# Side-chain requirements of a minibinder for a head decoration protein

The target is a head decoration protein from Comamonadaceae.

Target sequence: MQSCCNAAGVTRDVFTPDDLIVGDHVQTTEALLTGGVAYARGDLLGVDATNTVSLVADPANAKYIMPFTLTAAEATAHAATGNQLQFYSQGEFAQDRVKLAGVALTAPQIVAAKAALGPQKIELRRVL

Starting minibinder: SPEYVRYTDKDGNIKVEYKEADGFDIYNFRDKNGRILATLIISPDGKPKLLYAPGTDKDLIKLQ

The predicted pose of the binder on its target:
């Protein structure tokens, strides 16, 4: 007999809808957004000398975590306004929900991301 | 005229900034200290997306 593959549906009834944030002391900073690319919530971000965030290719360069999922068109339009947006700058986050350009981190990438983010008080945690 | 967002400014301290680019309408809702409480993005097809900063009281700023 094949059991329903997601018998853990009961467990989702009691969990928060936000799988990324672990704790309750999340902080944000404001910065400019690089347009021309899509973003997913949980993406690792770097920041340049003009206080402009962009996706990182190497988790060792991570500074912030993306709170929002934006299409490339939305990101481009927002960047063209010159407005700032808020990005996670401190807090505890589920390591399995943090991404490198939309893709979940490998184990070595998690180690690198923890090393880059720890000094900024961003903690990546394993969640059950 | 129809509005996508209702906000209750009980202390008169929410500032609304509006800019348009590429057919998108983009609003920032800021507190008196300049901190972004929420951002509203309206796509060219009229579909709204309301992005809240952590800790924003959602009863102050709501999609309609």
């Amino acid at each position: 007999m094949q059991s329903c593959c997601n018998a853990a549906g009961v467990t989702r009834d009691v969990f928060t809808p936000d799988d990324l944030i672990v704790g309750d002391h999340v902080q944000t900073t404001e910065a400019l957004l690089t347009g021309g690319v899509a973003y997913a919530r949980g993406d690792l971000l770097g920041v340049d000398a003009t206080n402009t965030v962009s996706l990182v290719a190497d988790p060792a360069n991570a500074k912030y975590i993306m709170p929002f999922t934006l299409t490339a068109a939305e990101a481009t339009a927002h960047a063209a306004t010159g407005n700032q947006l808020q990005f996670y700058s401190q807090g505890e986050f589920a390591q399995d929900r943090v991404k490198l350009a939309g893709v979940a981190l490998t184990a070595p990438q998690i180690v690198a991301a923890k090393a880059a983010l720890g000094p900024q008080k961003i903690e990546l945690r394993r969640v059950l | 005229s129809p509005e996508y967002v209702r906000y209750t400014d009980k202390d008169g301290n929410i500032k609304v900034e509006y800019k348009e680019a590429d057919g998108f309408d983009i609003y920032n809702f800021r507190d008196k200290n300049g901190r972004i409480l929420a951002t509203l993005i309206i796509s060219p097809d009229g579909k709204p997306k309301l992005l809240y900063a952590p800790g924003t009281d959602k009863d102050l700023i709501k999609l309609q």

All structures and effects described here are computed rather than measured, with each effect inferred by comparing predicted interfaces.

## The face opposite the target helix

The first round replaces F with T at position 24, in the binder's third strand, where the ring rests against A73, E74 and A77 of a target helix. Predicted binding is sharply reduced, and the starting design remains the incumbent, the best design so far. The variant cannot be placed on the target with confidence. Threonine is probably too small and polar to cover the surface that the ring buries.

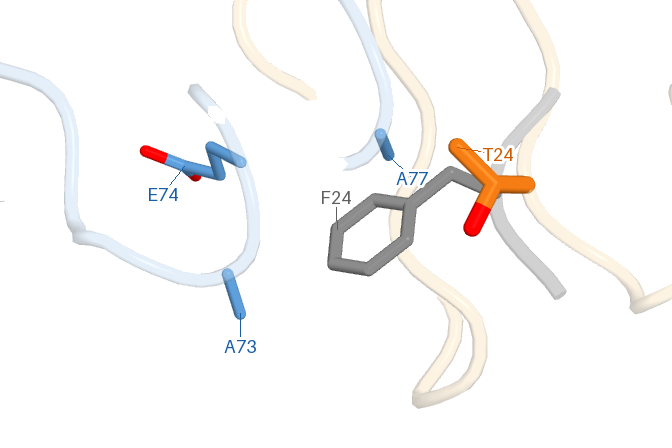
F to T at position 24, laid onto the earlier pose beside target A73, E74 and A77, with the old side chain gray, the new one orange and target residues blue. Here and below, any dashes link polar atoms that lie close in one sampled model; some don't hold up in repeat predictions, and the text doesn't count them.

The second round changes I to Y at position 41, a fourth-strand residue that only grazes target L70 and E74. This is predicted to be severely damaging, with no reliable binding mode. Light contact need not mean spare room, and the rigid tyrosine ring may not fit here.

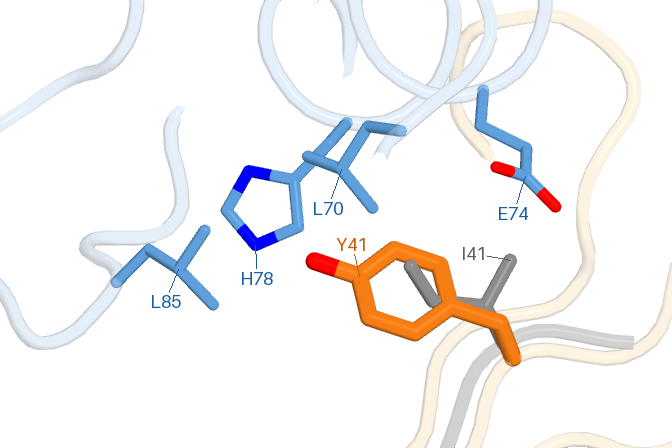
I to Y at position 41, laid onto the earlier pose near target L70, E74, H78 and L85.

Binder I26, in the third strand, lies against target A77, H78 and T81. With I to D at position 26, the modelled interaction gets much weaker and the docking becomes uncertain. Aspartate likely gives up nonpolar packing while placing a charge where it is costly to shed water.

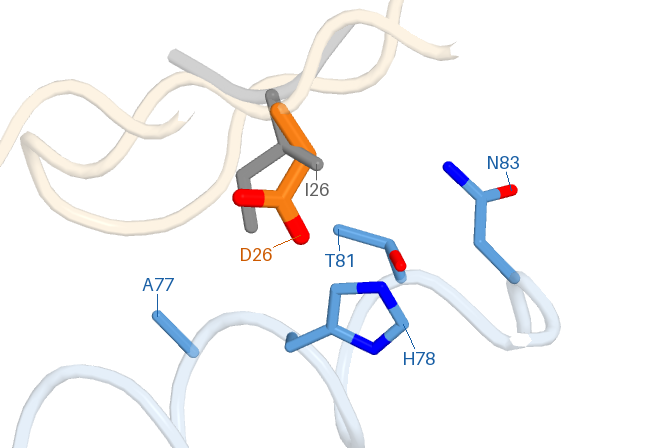
I to D at position 26, laid onto the earlier pose near target A77, H78, T81 and N83.

## The strand contacts and the helix edge

Round four replaces R with S at position 35, a binder loop residue that brushes T28 and E30 on a target strand. Predicted binding is reduced, and the incumbent stays. Serine keeps only a faint contact with E30, and binder A21 loses its packing on target A80. Arginine may offer a useful attraction to the acidic E30 even without a steady salt bridge.

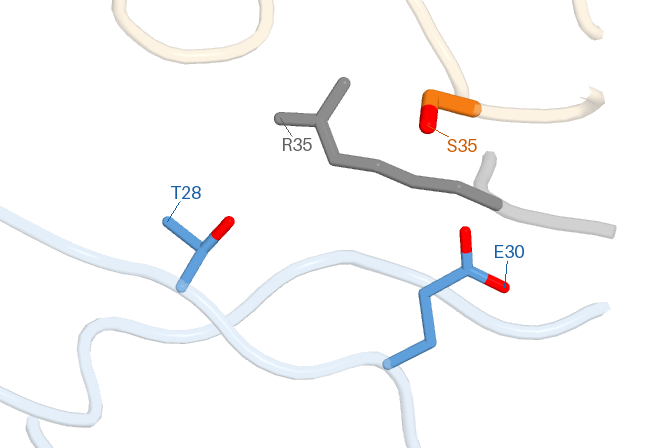
R to S at position 35, with target T28 and E30.

Next comes L to V at position 51, in the fifth strand, where leucine packs against target F68. The replacement is predicted to be strongly damaging, and no dependable arrangement of the complex emerges. Valine is also hydrophobic, but its shorter, branched shape probably fits this surface poorly.

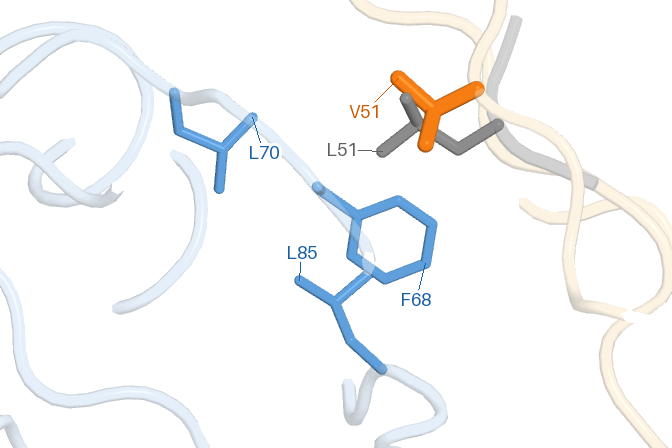
L to V at position 51, with target F68, L70 and L85.

Binder A21, in the second strand, sits against target A77 and A80. Round six changes A to L at position 21. The modelled interaction gets far weaker, leaving the binder's placement in doubt. Alanine facing alanines allows a close approach, which leucine would plausibly obstruct.

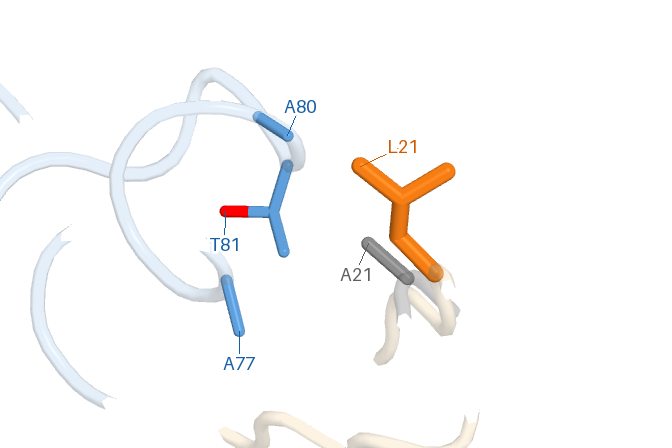
A to L at position 21, with target A77, A80 and T81.

Round seven alters the same contact with A to K at position 21. Predicted binding is again greatly reduced, without a trustworthy pose. A nonpolar and a charged side chain both fare badly, which suggests that size is the constraint. The starting design is still the incumbent.

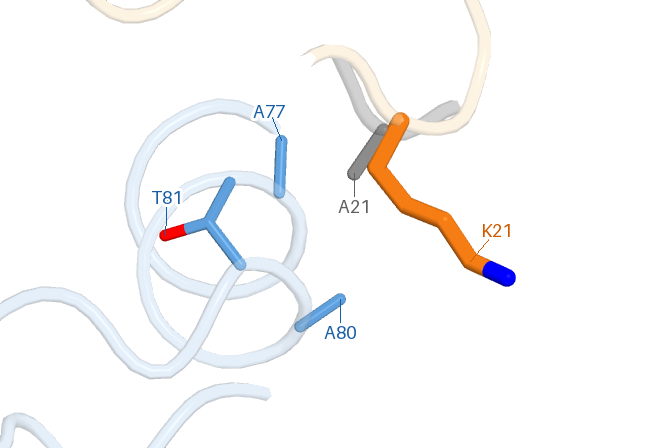
A to K at position 21, laid onto the earlier pose near target A77, A80 and T81.

## The surroundings of target F68 and N83

The eighth round replaces Y with R at position 52, a fifth-strand residue in marginal contact with target F68. The change is predicted to be advantageous, and this variant becomes the incumbent. Arginine touches F68 just as lightly, but its neighbours rearrange. Binder L51 gains packing on target L85, binder A53 moves from Q86 to F68, and binder P54 leaves V26 and T28 for R41. The benefit may therefore come indirectly, from the way this segment settles on the target.

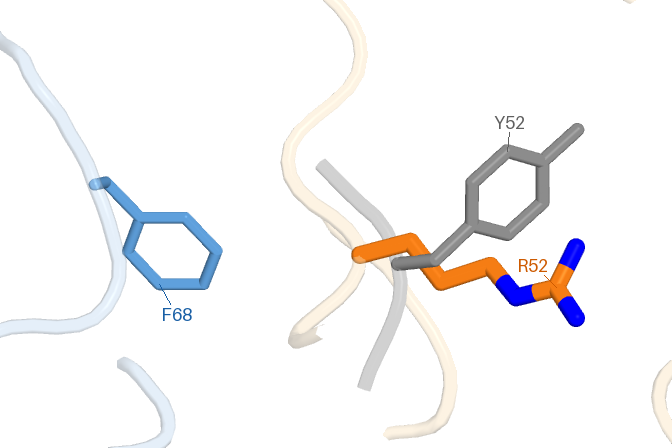
Y to R at position 52, with target F68.

Binder N28, in the third strand, packs on N83 in a target loop. With N to V at position 28, predicted binding is improved, and the replacement joins R52 in the incumbent. Valine meets the same target residue, so the contacts do not explain the gain. Its preference for strands may help steady the binder's sheet.

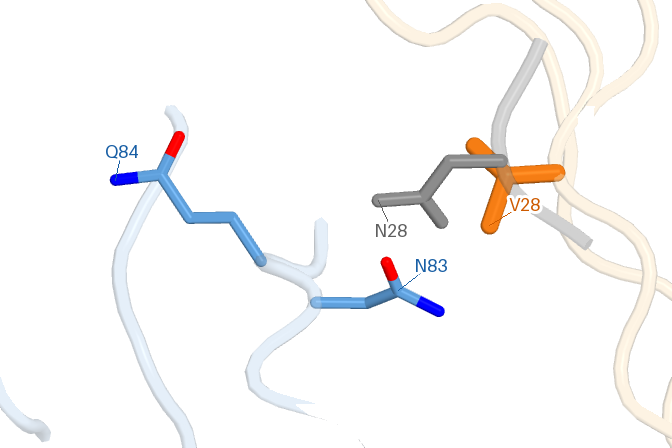
N to V at position 28, with target N83 and Q84.

## The outer strands and loop contacts

Round ten changes T to Y at position 8, a first-strand residue with no persistent target contact. The modelled interaction gets much weaker, and the complex no longer has a well-defined pose. No direct contact accounts for this, although losing a strand-favoring threonine or adding a bulky ring could disturb the binder's fold.

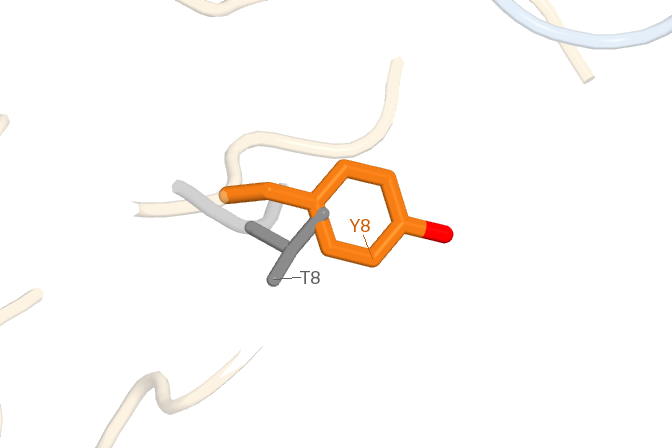
T to Y at position 8, laid onto the earlier pose, with no target residue close enough to draw.

Round eleven combines D to H at position 22, I to K at position 36 and R to E at position 52. Binder D22, in a loop, skims target T76 and A77, while R52 skims F68. Binder I36, also in a loop, packs on target E30, Q84 and Q86 and hydrogen bonds to E30 through its backbone. The combination is predicted to be highly damaging and is not kept.

In the shifted pose, H22 packs on T76 and E52 still grazes F68. K36 hydrogen bonds to the backbone of Q84, and both packs on Q86 and bonds to it through its own backbone, but it loses E30. Binder V28 parts from target N83, and A53 from P67 and F68. The new hydrogen bonds apparently do not offset the lost packing, though no single replacement can be blamed.

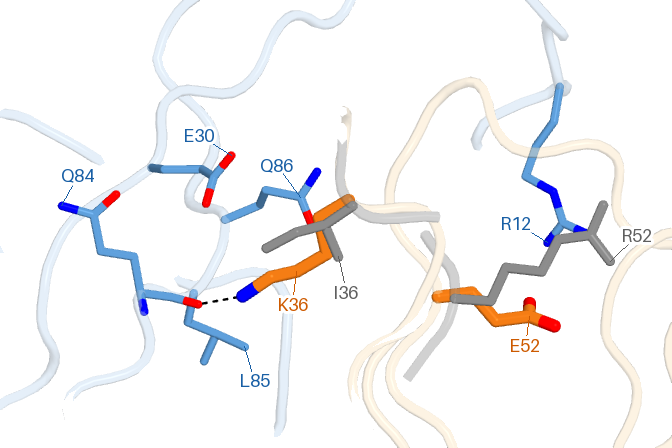
I to K at position 36 and R to E at position 52, with the old binder laid onto the new pose near target R12, E30, Q84, L85 and Q86.

Round twelve replaces I with F at position 61, a sixth-strand residue that does not steadily touch the target. Predicted binding is essentially unchanged, so the incumbent stands. Phenylalanine makes no lasting contact either. The pose shifts, with binder P54 gaining packing on target Y88 and A53 losing P67, F68 and Y88, changes that may roughly cancel.

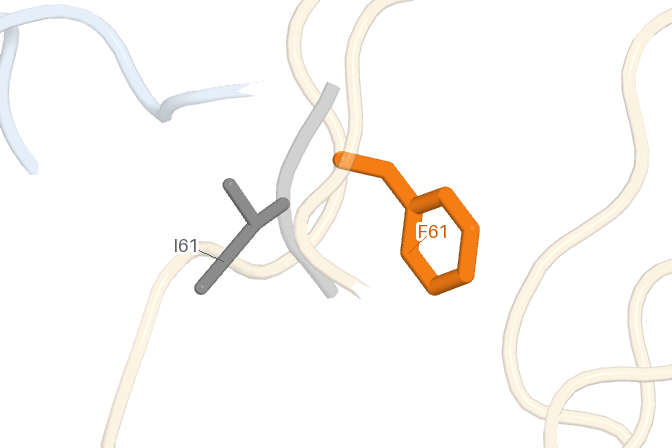
I to F at position 61, with the old binder laid onto the new pose and no target residue close enough to draw.

## The fifth strand and the chain beyond it

In the incumbent, binder L51 fits against target F68, L70 and L85. Changing L to F at position 51 greatly reduces predicted binding. The ring retains F68 and L70 but not L85, and binder A53 loses target Y88, although a salt bridge appears between binder R30 and target E30. Together with the valine result, this suggests a site that selects leucine's shape over both smaller and larger hydrophobic groups.

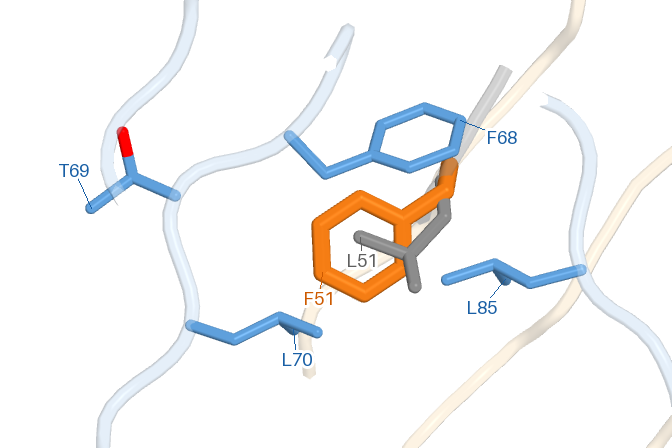
L to F at position 51, with target F68, T69, L70 and L85.

Binder P54, in the following loop, packs on target R41 and hydrogen bonds to Y88 through its backbone. Round fourteen introduces P to S at position 54, which is predicted to be tolerated but does not displace the incumbent. Serine has no stable target contact, and binder A53 trades Y88 for Q86. Proline's contacts thus appear dispensable.

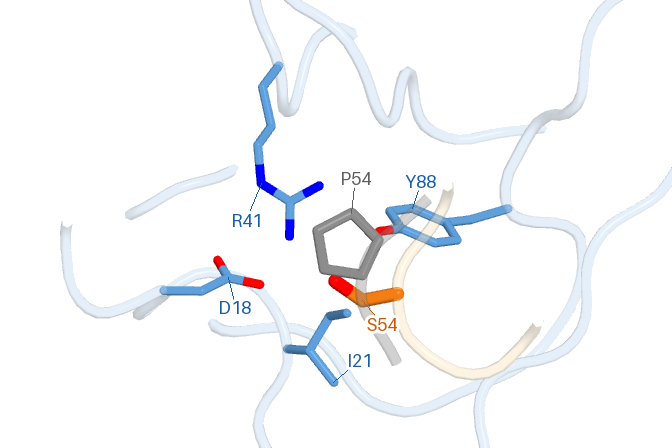
P to S at position 54, with target D18, I21, R41 and Y88.

Round fifteen replaces that same proline, changing P to E at position 54. Here the modelled interaction gets weaker, and proline stays. Glutamate packs on target V26 and Y88 in a shifted pose, and the salt bridge from binder R30 to target E30 appears, but binder A53 loses P67, F68 and Y88. Since serine is tolerated, the likely cost is a longer, charged side chain against a largely nonpolar surface.

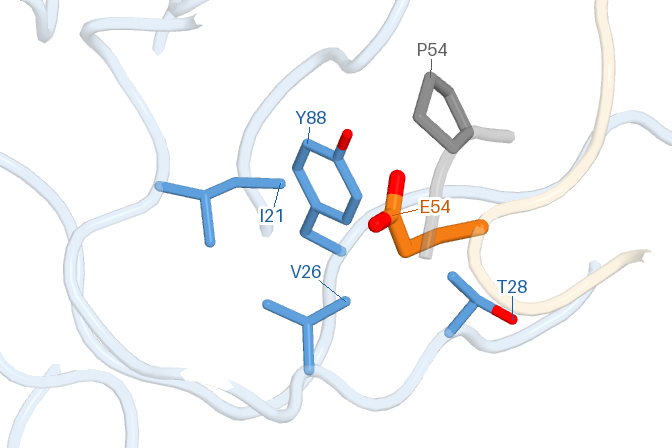
P to E at position 54, with the old binder laid onto the new pose near target I21, V26, T28 and Y88.

Binder K62, in the sixth strand, has only a glancing contact with target T11. After K to P at position 62, predicted binding is about the same, and the incumbent is retained. Proline has no steady target contact, and binder R30 again pairs with target E30. So close to the chain's end, proline may have little structure to disrupt.

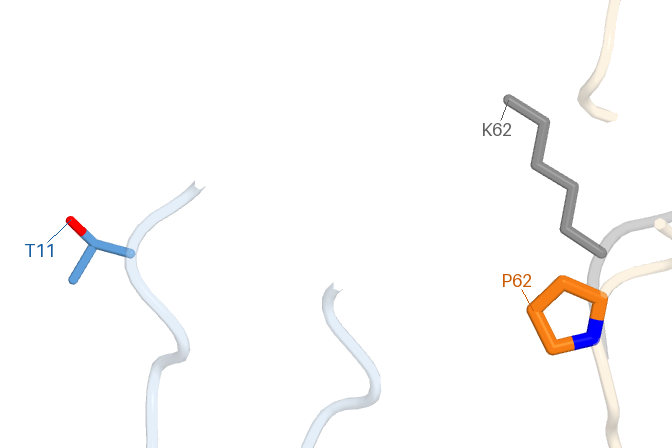
K to P at position 62, with target T11.

Round seventeen combines three binder loop replacements: D to K at position 22, P to A at position 54 and K to P at position 58. Beforehand, D22 grazes target T76 and A77, P54 engages R41 and Y88, and K58 has no consistent contact. Predicted binding is improved, and all three enter the incumbent.

The pose shifts, with K22 packing on target T76, A77 and A80, A54 lightly touching V26, T28, Q86 and Y88, and P58 making no steady contact. Binder K19 gains a hydrogen bond to target N83, A21 regains A80, and A53 exchanges P67, F68 and Y88 for Q86. Fuller coverage of the helix by lysine's long aliphatic stem is a plausible reason, as is a stiffer loop at P58, but the individual contributions cannot be separated.

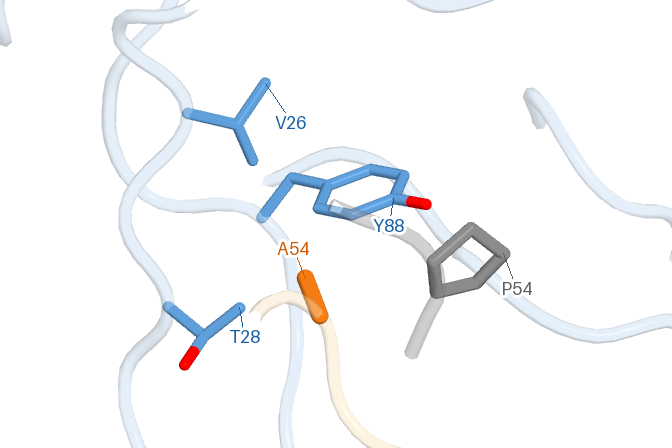
P to A at position 54, with the old binder laid onto the new pose near target V26, T28 and Y88.

## The interface as a whole

The best design overall is that of round seventeen, carrying K22, V28, R52, A54 and P58. Its interface is confidently modelled, and its predicted binding is greatly improved over the start.

Final sequence: SPEYVRYTDKDGNIKVEYKEAKGFDIYVFRDKNGRILATLIISPDGKPKLLRAAGTDPDLIKLQ

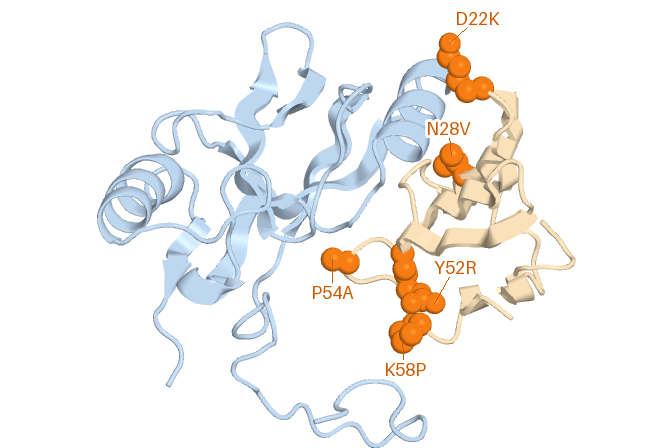
The final complex, with the target pale blue, the binder pale orange and side chains that differ from the start as orange spheres.

Against the target helix from A73 to T81, the predictions favor close nonpolar packing: a small alanine at binder position 21, an aromatic ring at 24 and isoleucine at 26. At the target's F68, L70 and L85 they favor leucine at 51. Polar contacts border these patches, though they are not tested individually. Binder K19 hydrogen bonds to target N83 and the backbone of T81, while K49 bonds to the backbone of T69 and forms a salt bridge with E74. Binder I36 adds packing and backbone hydrogen bonds around target E30 and Q86.

Around this core, the predictions favor valine at 28, arginine at 35 and 52, and a compact residue at 54. K22, A54 and P58 are supported only as a group. They disfavor larger residues at 21, threonine at 24, aspartate at 26, valine or phenylalanine at 51, glutamate at 54, and tyrosine at 8 or 41. Extra contacts alone are a poor guide, since the salt bridge from binder R30 to target E30 appears in unchanged and weaker variants and is absent from the best design.